The surface covered by this binder ran along a helix, where methionine and leucine side chains lay between charged residues, and continued across the end of another helix into a loop. It belonged to an HTH marR-type domain-containing protein from Methanobacterium. All structures and binding outcomes described here were computed, and none came from an experiment.

Target sequence: MFKWKNEELRRELMMNTLDYLSRKRNASIEELADYTGQEYAIIAQLMHDLENKGLIKSETVFNLKNESK

Starting minibinder, 89 residues: PSEEDLERLRAELEELAAEVERAIAEGASEEEEDRIHDKFKRVLREVLRVGVDDEFSQLIGRVRELPIEDVLVVLEVLLNAVRRERAAL

This is the structural model for those sequences.
């Protein structure tokens, strides 16, 4: 089970990811991890928490190889 | 959204954000938290009505599940969205 060690960091990441999604409309966990400079696992847990709170939705996206978006 | 709607939303969002910041710093009573959640729900409805953001639509029925520290984060995200909409006018 993932426990947040620093509430201030959690809220900072929450702000940064929600603001990013507000501008970009969607992003993968990999994109958000790159954007925030955090490990994939940390962002994945954050996104799970935000989805549970009703702040984001997740969806599966399939793309054609070499498609730039 | 009209300039008048966006200015009204900005003012309402900033006022509530300041109220929430003070409540966090001083420690809110249950009554103060209830008032904040009520105001947040009203402001969120207005944001959706004006059409600034539709990503928080599922939050309307669940606002009380957010601790006020998280309400502040959402208010700041919404303020940024309002400012972007104004800049696009």

The binder's third helix lay against the target from Arg10 to Arg23, while the loop before it reached target Arg25 and the stretch from Asn52 to Lys57. Each design was made from, and compared with, the parent sequence, meaning the best one found so far.

The first design changed binder phenylalanine 56 to tyrosine and valine 73 to tyrosine. Phe56, in the loop, had rested on target Leu55, and Val73, in the third helix, on target Met14 and Met15. The pair ranked far worse in the prediction, and the binder could not be placed reliably. A tyrosine ring may have been too large for the valine's space, but neither mutation was tested alone.

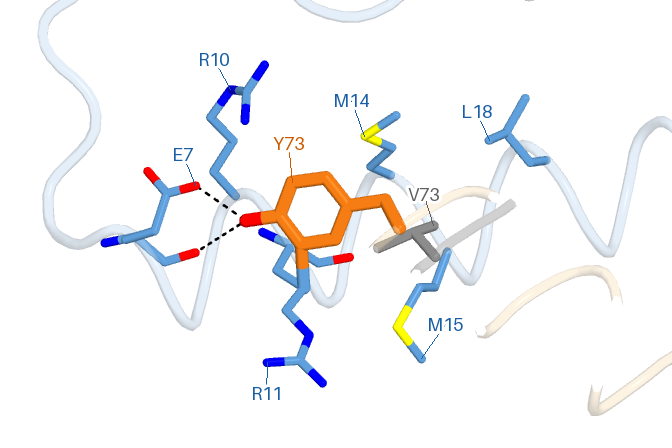
Valine 73 to tyrosine near target Met14 and Met15, with the old side chain gray, the new one orange and target residues blue. These views use one predicted model apiece and draw its polar contacts as dashes; the description keeps to bonds found in a majority of the models.

Next came aspartate 54 to glutamate, with valine 73 to threonine. The loop's Asp54 had formed a salt bridge with target Arg25, while Val73 sat on the target methionines. The modelled interaction got weaker. Glu54 found no lasting partner, and binder Gln58 left target Lys57. Thr73 still touched both methionines, although its hydroxyl probably suited their nonpolar surface less well than a methyl group.

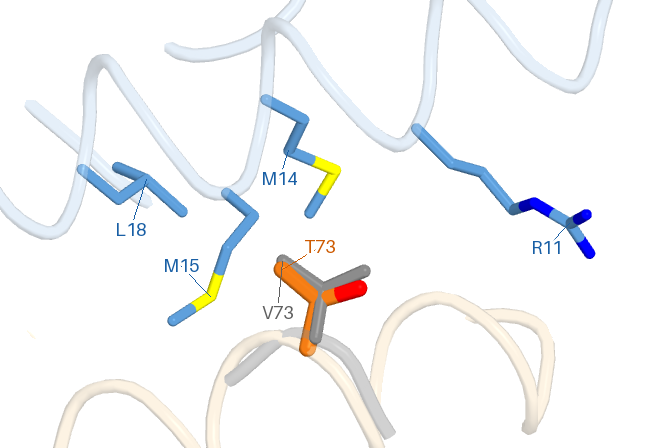
Valine 73 to threonine beside target Met14, Met15 and Leu18.

Another design changed aspartate 70 to threonine and arginine 84 to glutamine, both in the third helix. Asp70 had formed salt bridges with target Arg10 and Lys53 and touched Met14. Arg84 had paired with target Asp19, hydrogen-bonded to Ser22 and leaned on Arg23. This design came out far behind in the prediction, with no dependable binding arrangement. Removing complementary charges at both ends of the helical contact was the likely cause.

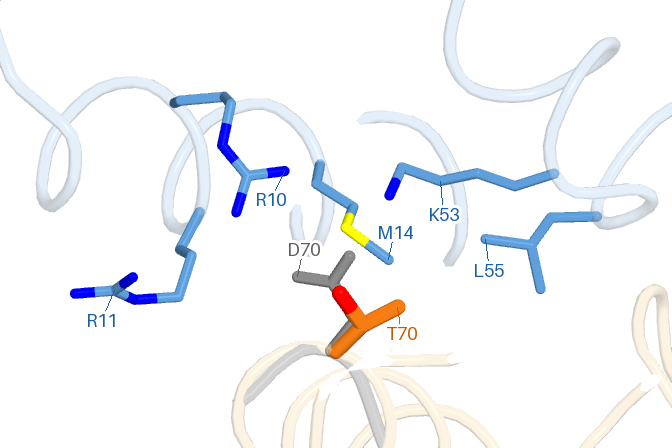
Aspartate 70 to threonine, overlaid on the parent's pose, near target Arg10, Met14 and Lys53.

Aspartate 53 to serine was combined with valine 74 to leucine. In the binder's loop, Asp53 had only grazed target Ser22, and the helical Val74 had just brushed target Met14 and Leu55. The combination underperformed in silico. Ser53 made no consistent contact. Leu74 settled against target Leu55 while binder Leu66 lost its hold there, suggesting that the larger side chain displaced a neighbour.

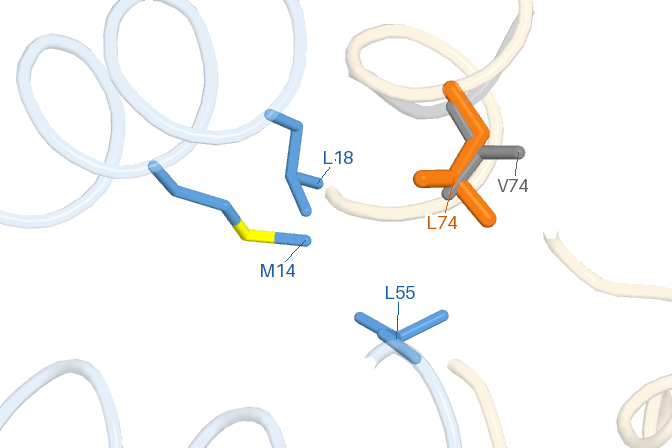
Valine 74 to leucine with target Met14, Leu18 and Leu55.

Glutamate 69 to phenylalanine altered a helix residue that had lain against target Arg11. It ranked worse than the parent sequence. The ring touched target Glu7 instead, and giving up a negative charge near the target's arginines probably cost more than this contact returned.

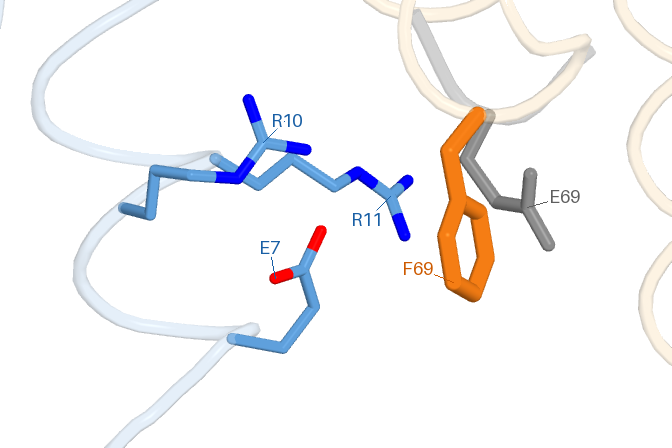
Glutamate 69 to phenylalanine near target Glu7, Arg10 and Arg11.

In the binder's loop, glutamate 55 to glutamine replaced a salt-bridge partner of target Arg25 with a neutral amide. The modelled interaction got stronger, and this became the parent sequence. Gln55 lay against target Ser22, and binder Phe56 gained contact with target Leu18, though Gln58 moved off target Lys57. Release from Arg25 may have let the loop settle closer to the nonpolar patch. An exposed salt bridge often contributes little, because water already stabilizes both charges.

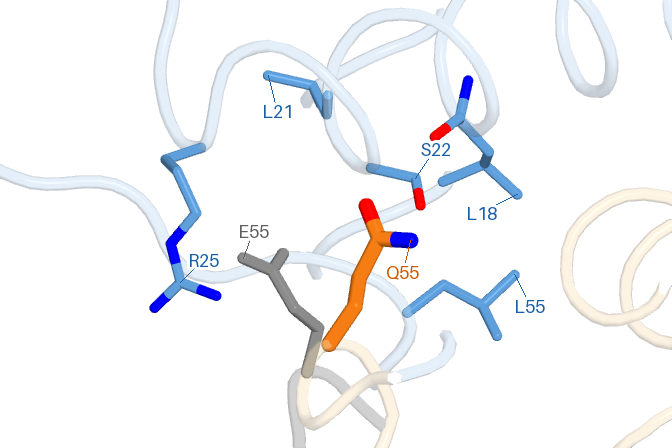
Glutamate 55 to glutamine with target Leu18, Ser22 and Arg25.

On that background, valine 73 to leucine was paired with asparagine 80 to isoleucine. Val73 had touched target Arg11, Met14 and Met15, and Asn80, further along the helix, had hydrogen-bonded to target Asp19. The design came out behind in the prediction. Leu73 traded Arg11 for target Leu18, while Ile80, whose side chain cannot hydrogen-bond, hardly reached the target. Despite some new contacts elsewhere, binder Phe56 lost target Leu18 and Leu55, and binder Asp53 lost a hydrogen bond to target Ser22. Either the missing polar bonds or a shifted loop could have been responsible.

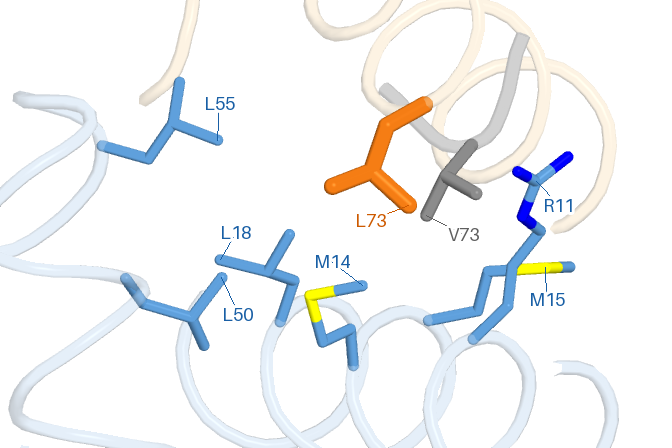
Valine 73 to leucine among target Arg11, Met14, Met15 and Leu18.

Arginine 84 to tryptophan put an aromatic side chain where the binder had engaged target Asp19, Ser22 and Arg23. The modelled interaction became much weaker. Trp84 kept only the contact with Arg23, and binder Val77 drew away from Asp19. The arginine had sat close to the like charge of Arg23, but its salt bridge and hydrogen bond apparently outweighed that repulsion.

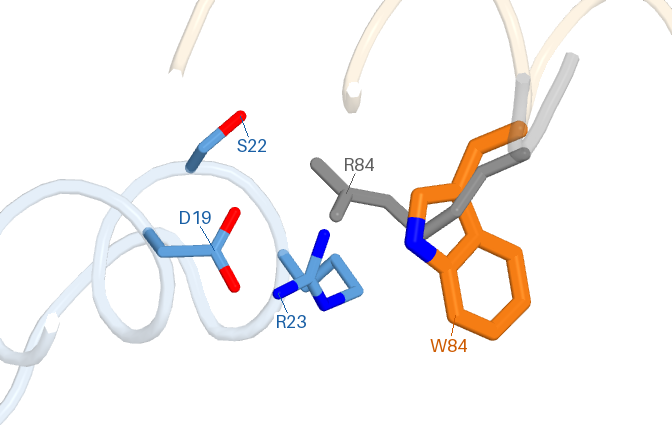
Arginine 84 to tryptophan facing target Asp19, Ser22 and Arg23.

Arginine 84 to glutamine, now on its own, offered the same target residues a shorter, neutral, polar side chain. It ranked far worse. Gln84 touched only Arg23, and binder Val77 again lost Asp19, so polarity seemed no substitute for charge and reach. This mutation might have sufficed to explain the earlier result with Thr70, leaving the importance of binder Asp70 unsettled.

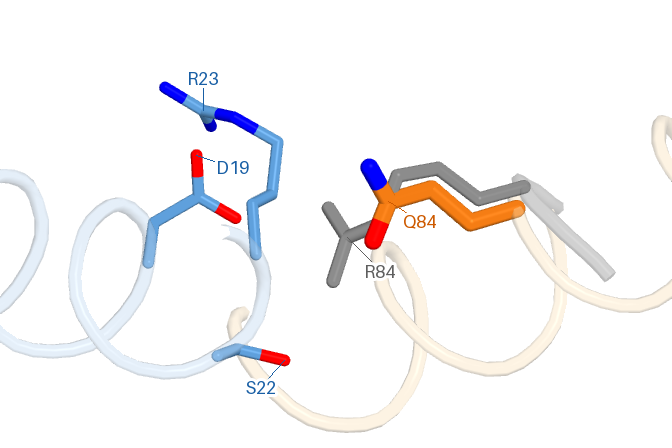
Arginine 84 to glutamine beside target Asp19, Ser22 and Arg23.

Glutamine 55 to leucine was then joined with arginine 84 to tyrosine. Both original binder residues had contacted target Ser22, with Arg84 also reaching Asp19 and Arg23. In silico, the pair underperformed by a wide margin. The new leucine preserved the Ser22 contact, whereas Tyr84 retained only Arg23, pointing to position 84 as the likelier cause.

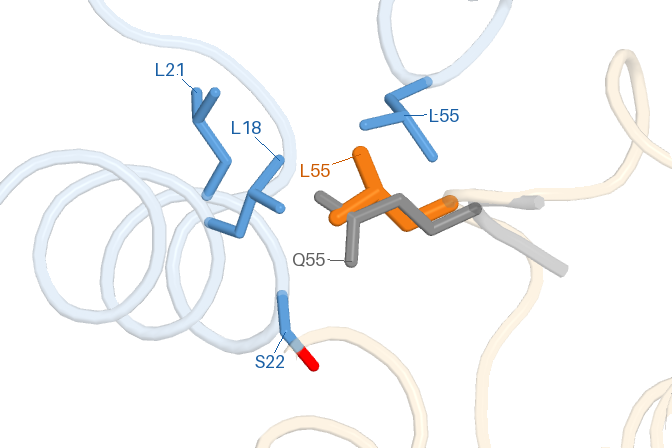
Glutamine 55 to leucine near target Leu18, Leu21 and Ser22.

Aspartate 53 to asparagine removed the charge from a binder loop residue that hydrogen-bonded to target Ser22. The prediction was essentially unchanged, and the parent sequence was kept. Asn53 made the same bond, which evidently did not need a charged partner.

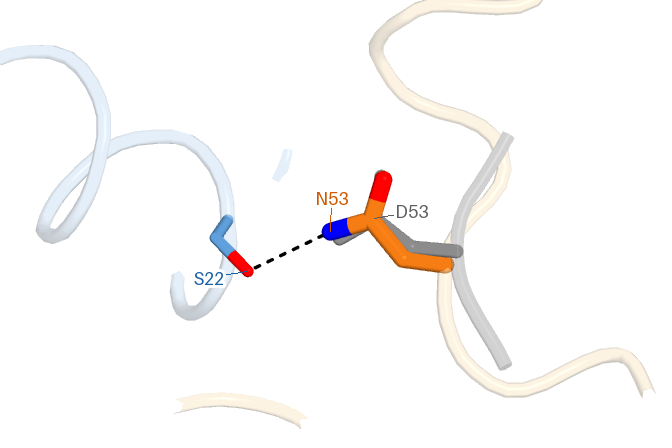
Aspartate 53 to asparagine next to target Ser22.

Arginine 84 to tyrosine was also tried alone, opposite target Asp19, Ser22 and Arg23. It fell far behind in the prediction. Tyr84 rested on Arg23 without the salt bridge or hydrogen bond, and the return of binder Gln58 to target Lys57 did not compensate. Tryptophan, glutamine and tyrosine had thus all lost the same polar interactions, the most plausible reason for their shared result.

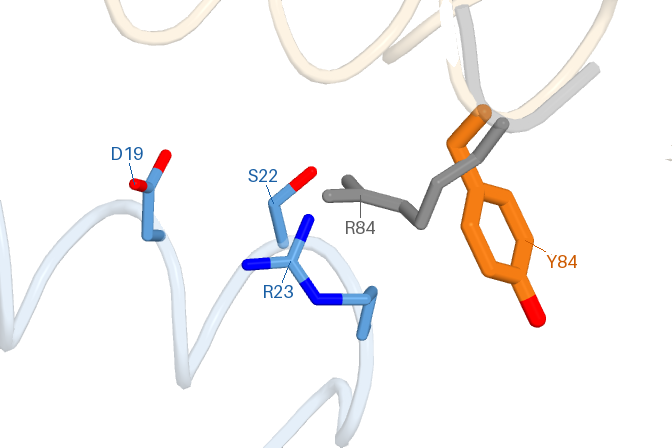
Arginine 84 to tyrosine with target Asp19, Ser22 and Arg23.

The next design changed leucine 59 to methionine and valine 77 to isoleucine. The loop's Leu59 had touched target Leu55, and the helical Val77 had nestled against target Met15, Leu18 and Asp19. It ranked far worse. Met59 reached target Gly54 as well as Leu55, but Ile77 lost Asp19, and the salt bridge from binder Arg84 to Asp19 disappeared. Even conservative mutations, it seemed, could shift the binder enough to break an interaction elsewhere.

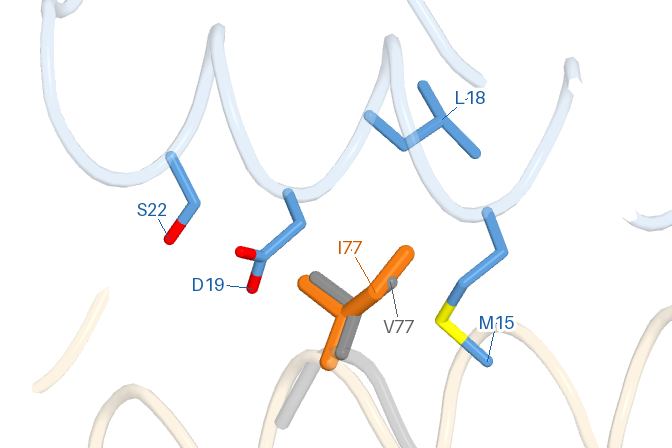
Valine 77 to isoleucine near target Met15, Leu18 and Asp19.

Phenylalanine 56 to tyrosine and leucine 59 to alanine were made together in the loop. Both old side chains had rested on target Leu55, and Phe56 also on Leu18. This design outperformed the parent sequence in silico and replaced it. Tyr56 kept Leu55 but not Leu18, and the backbone of Ala59 hydrogen-bonded to that of target Gly54. Binder Gln58 and Val74 gained contacts with target Lys57 and Leu55, respectively. The smaller alanine may have let the backbones approach, although the credit could not be divided between the mutations. Tolerance of Tyr56 here also made Tyr73 the stronger suspect in the first design.

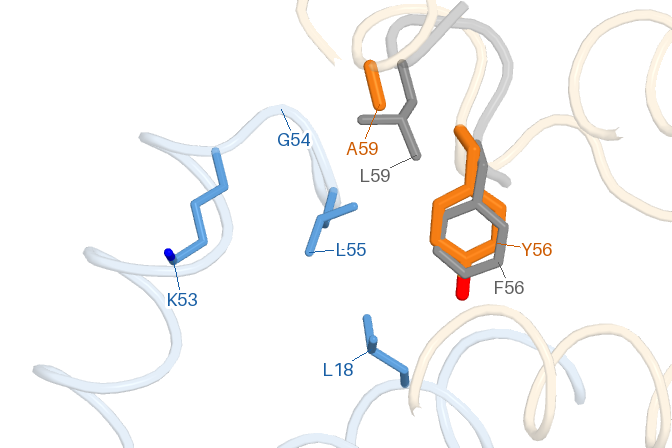
Leucine 59 to alanine and phenylalanine 56 to tyrosine with target Leu18, Gly54 and Leu55.

Valine 73 to phenylalanine was then combined with glutamate 76 to phenylalanine. Both helix positions had touched target Met15, with Val73 also meeting Arg11 and Met14. The modelled interaction weakened sharply. Phe76 stayed on Met15, but Phe73 exchanged Met14 for target Glu12. Binder Asp70 lost its salt bridge to target Lys53, and Gln58 slipped off target Lys57. The added bulk probably kept the helix from seating as before.

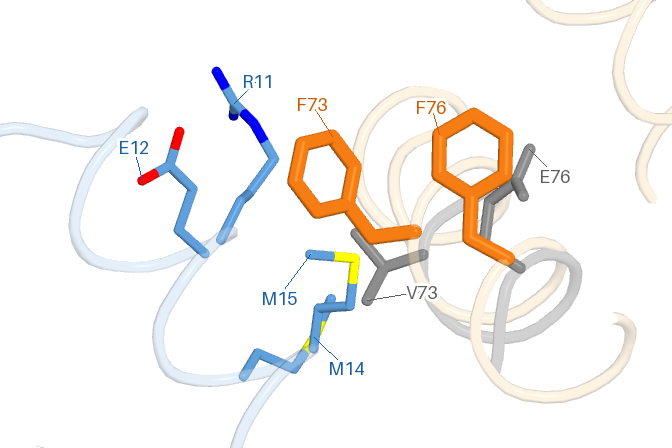
Valine 73 and glutamate 76, each to phenylalanine, near target Arg11, Glu12, Met14 and Met15.

Arginine 62 to lysine changed a loop residue that hydrogen-bonded to the backbone of target Asn52 and lay against Lys53. The design ranked about level with the parent sequence and was not carried forward. Lys62 reproduced both interactions, and binder Ala59 added packing against target Gly54. Either long, positive side chain appeared able to fill this role.

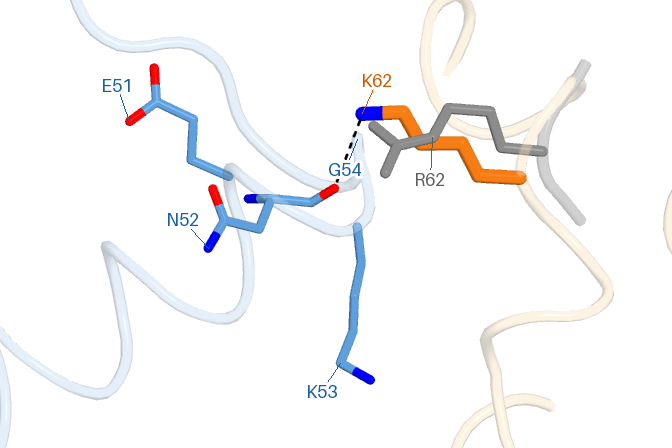
Arginine 62 to lysine beside target Asn52, Lys53 and Gly54.

The best design overall carried glutamate 55 to glutamine, phenylalanine 56 to tyrosine and leucine 59 to alanine. It ranked far better than the starting binder, and its interface was predicted with confidence.

Final sequence: PSEEDLERLRAELEELAAEVERAIAEGASEEEEDRIHDKFKRVLREVLRVGVDDQYSQAIGRVRELPIEDVLVVLEVLLNAVRRERAAL

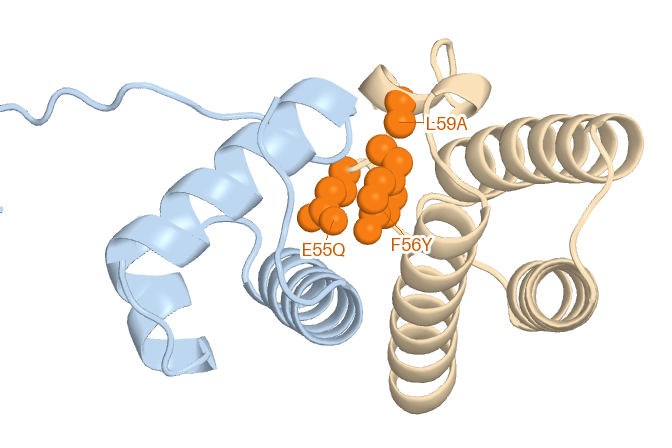
The whole final complex, with the target pale blue, the binder pale orange and the mutated side chains as orange spheres.

Against this target, the predictions favored a helix with a compact nonpolar centre and complementary charges at its ends. The clearest preference was for binder Arg84, which engaged target Asp19 and Ser22 and had no acceptable substitute among those tried. Glutamate was preferred to phenylalanine at position 69, beside target Arg11. Binder Asp70 paired with target Arg10 and Lys53, Asn80 bonded to target Asp19, and Val73 and Val77 covered the target's Met14, Met15 and Leu18 patch, although these four binder positions were tested only in combined mutations.

The predicted gains came from the binder's loop, with neutral Gln55 and the pairing of Tyr56 on target Leu55 with a small Ala59 at the backbone of target Gly54. Binder position 53 accepted aspartate or asparagine, and position 62 arginine or lysine, each keeping its hydrogen bond. The predictions argued against added bulk in the middle of the helix, aromatic replacements for its charged residues, and any change that separated binder Arg84 from target Asp19.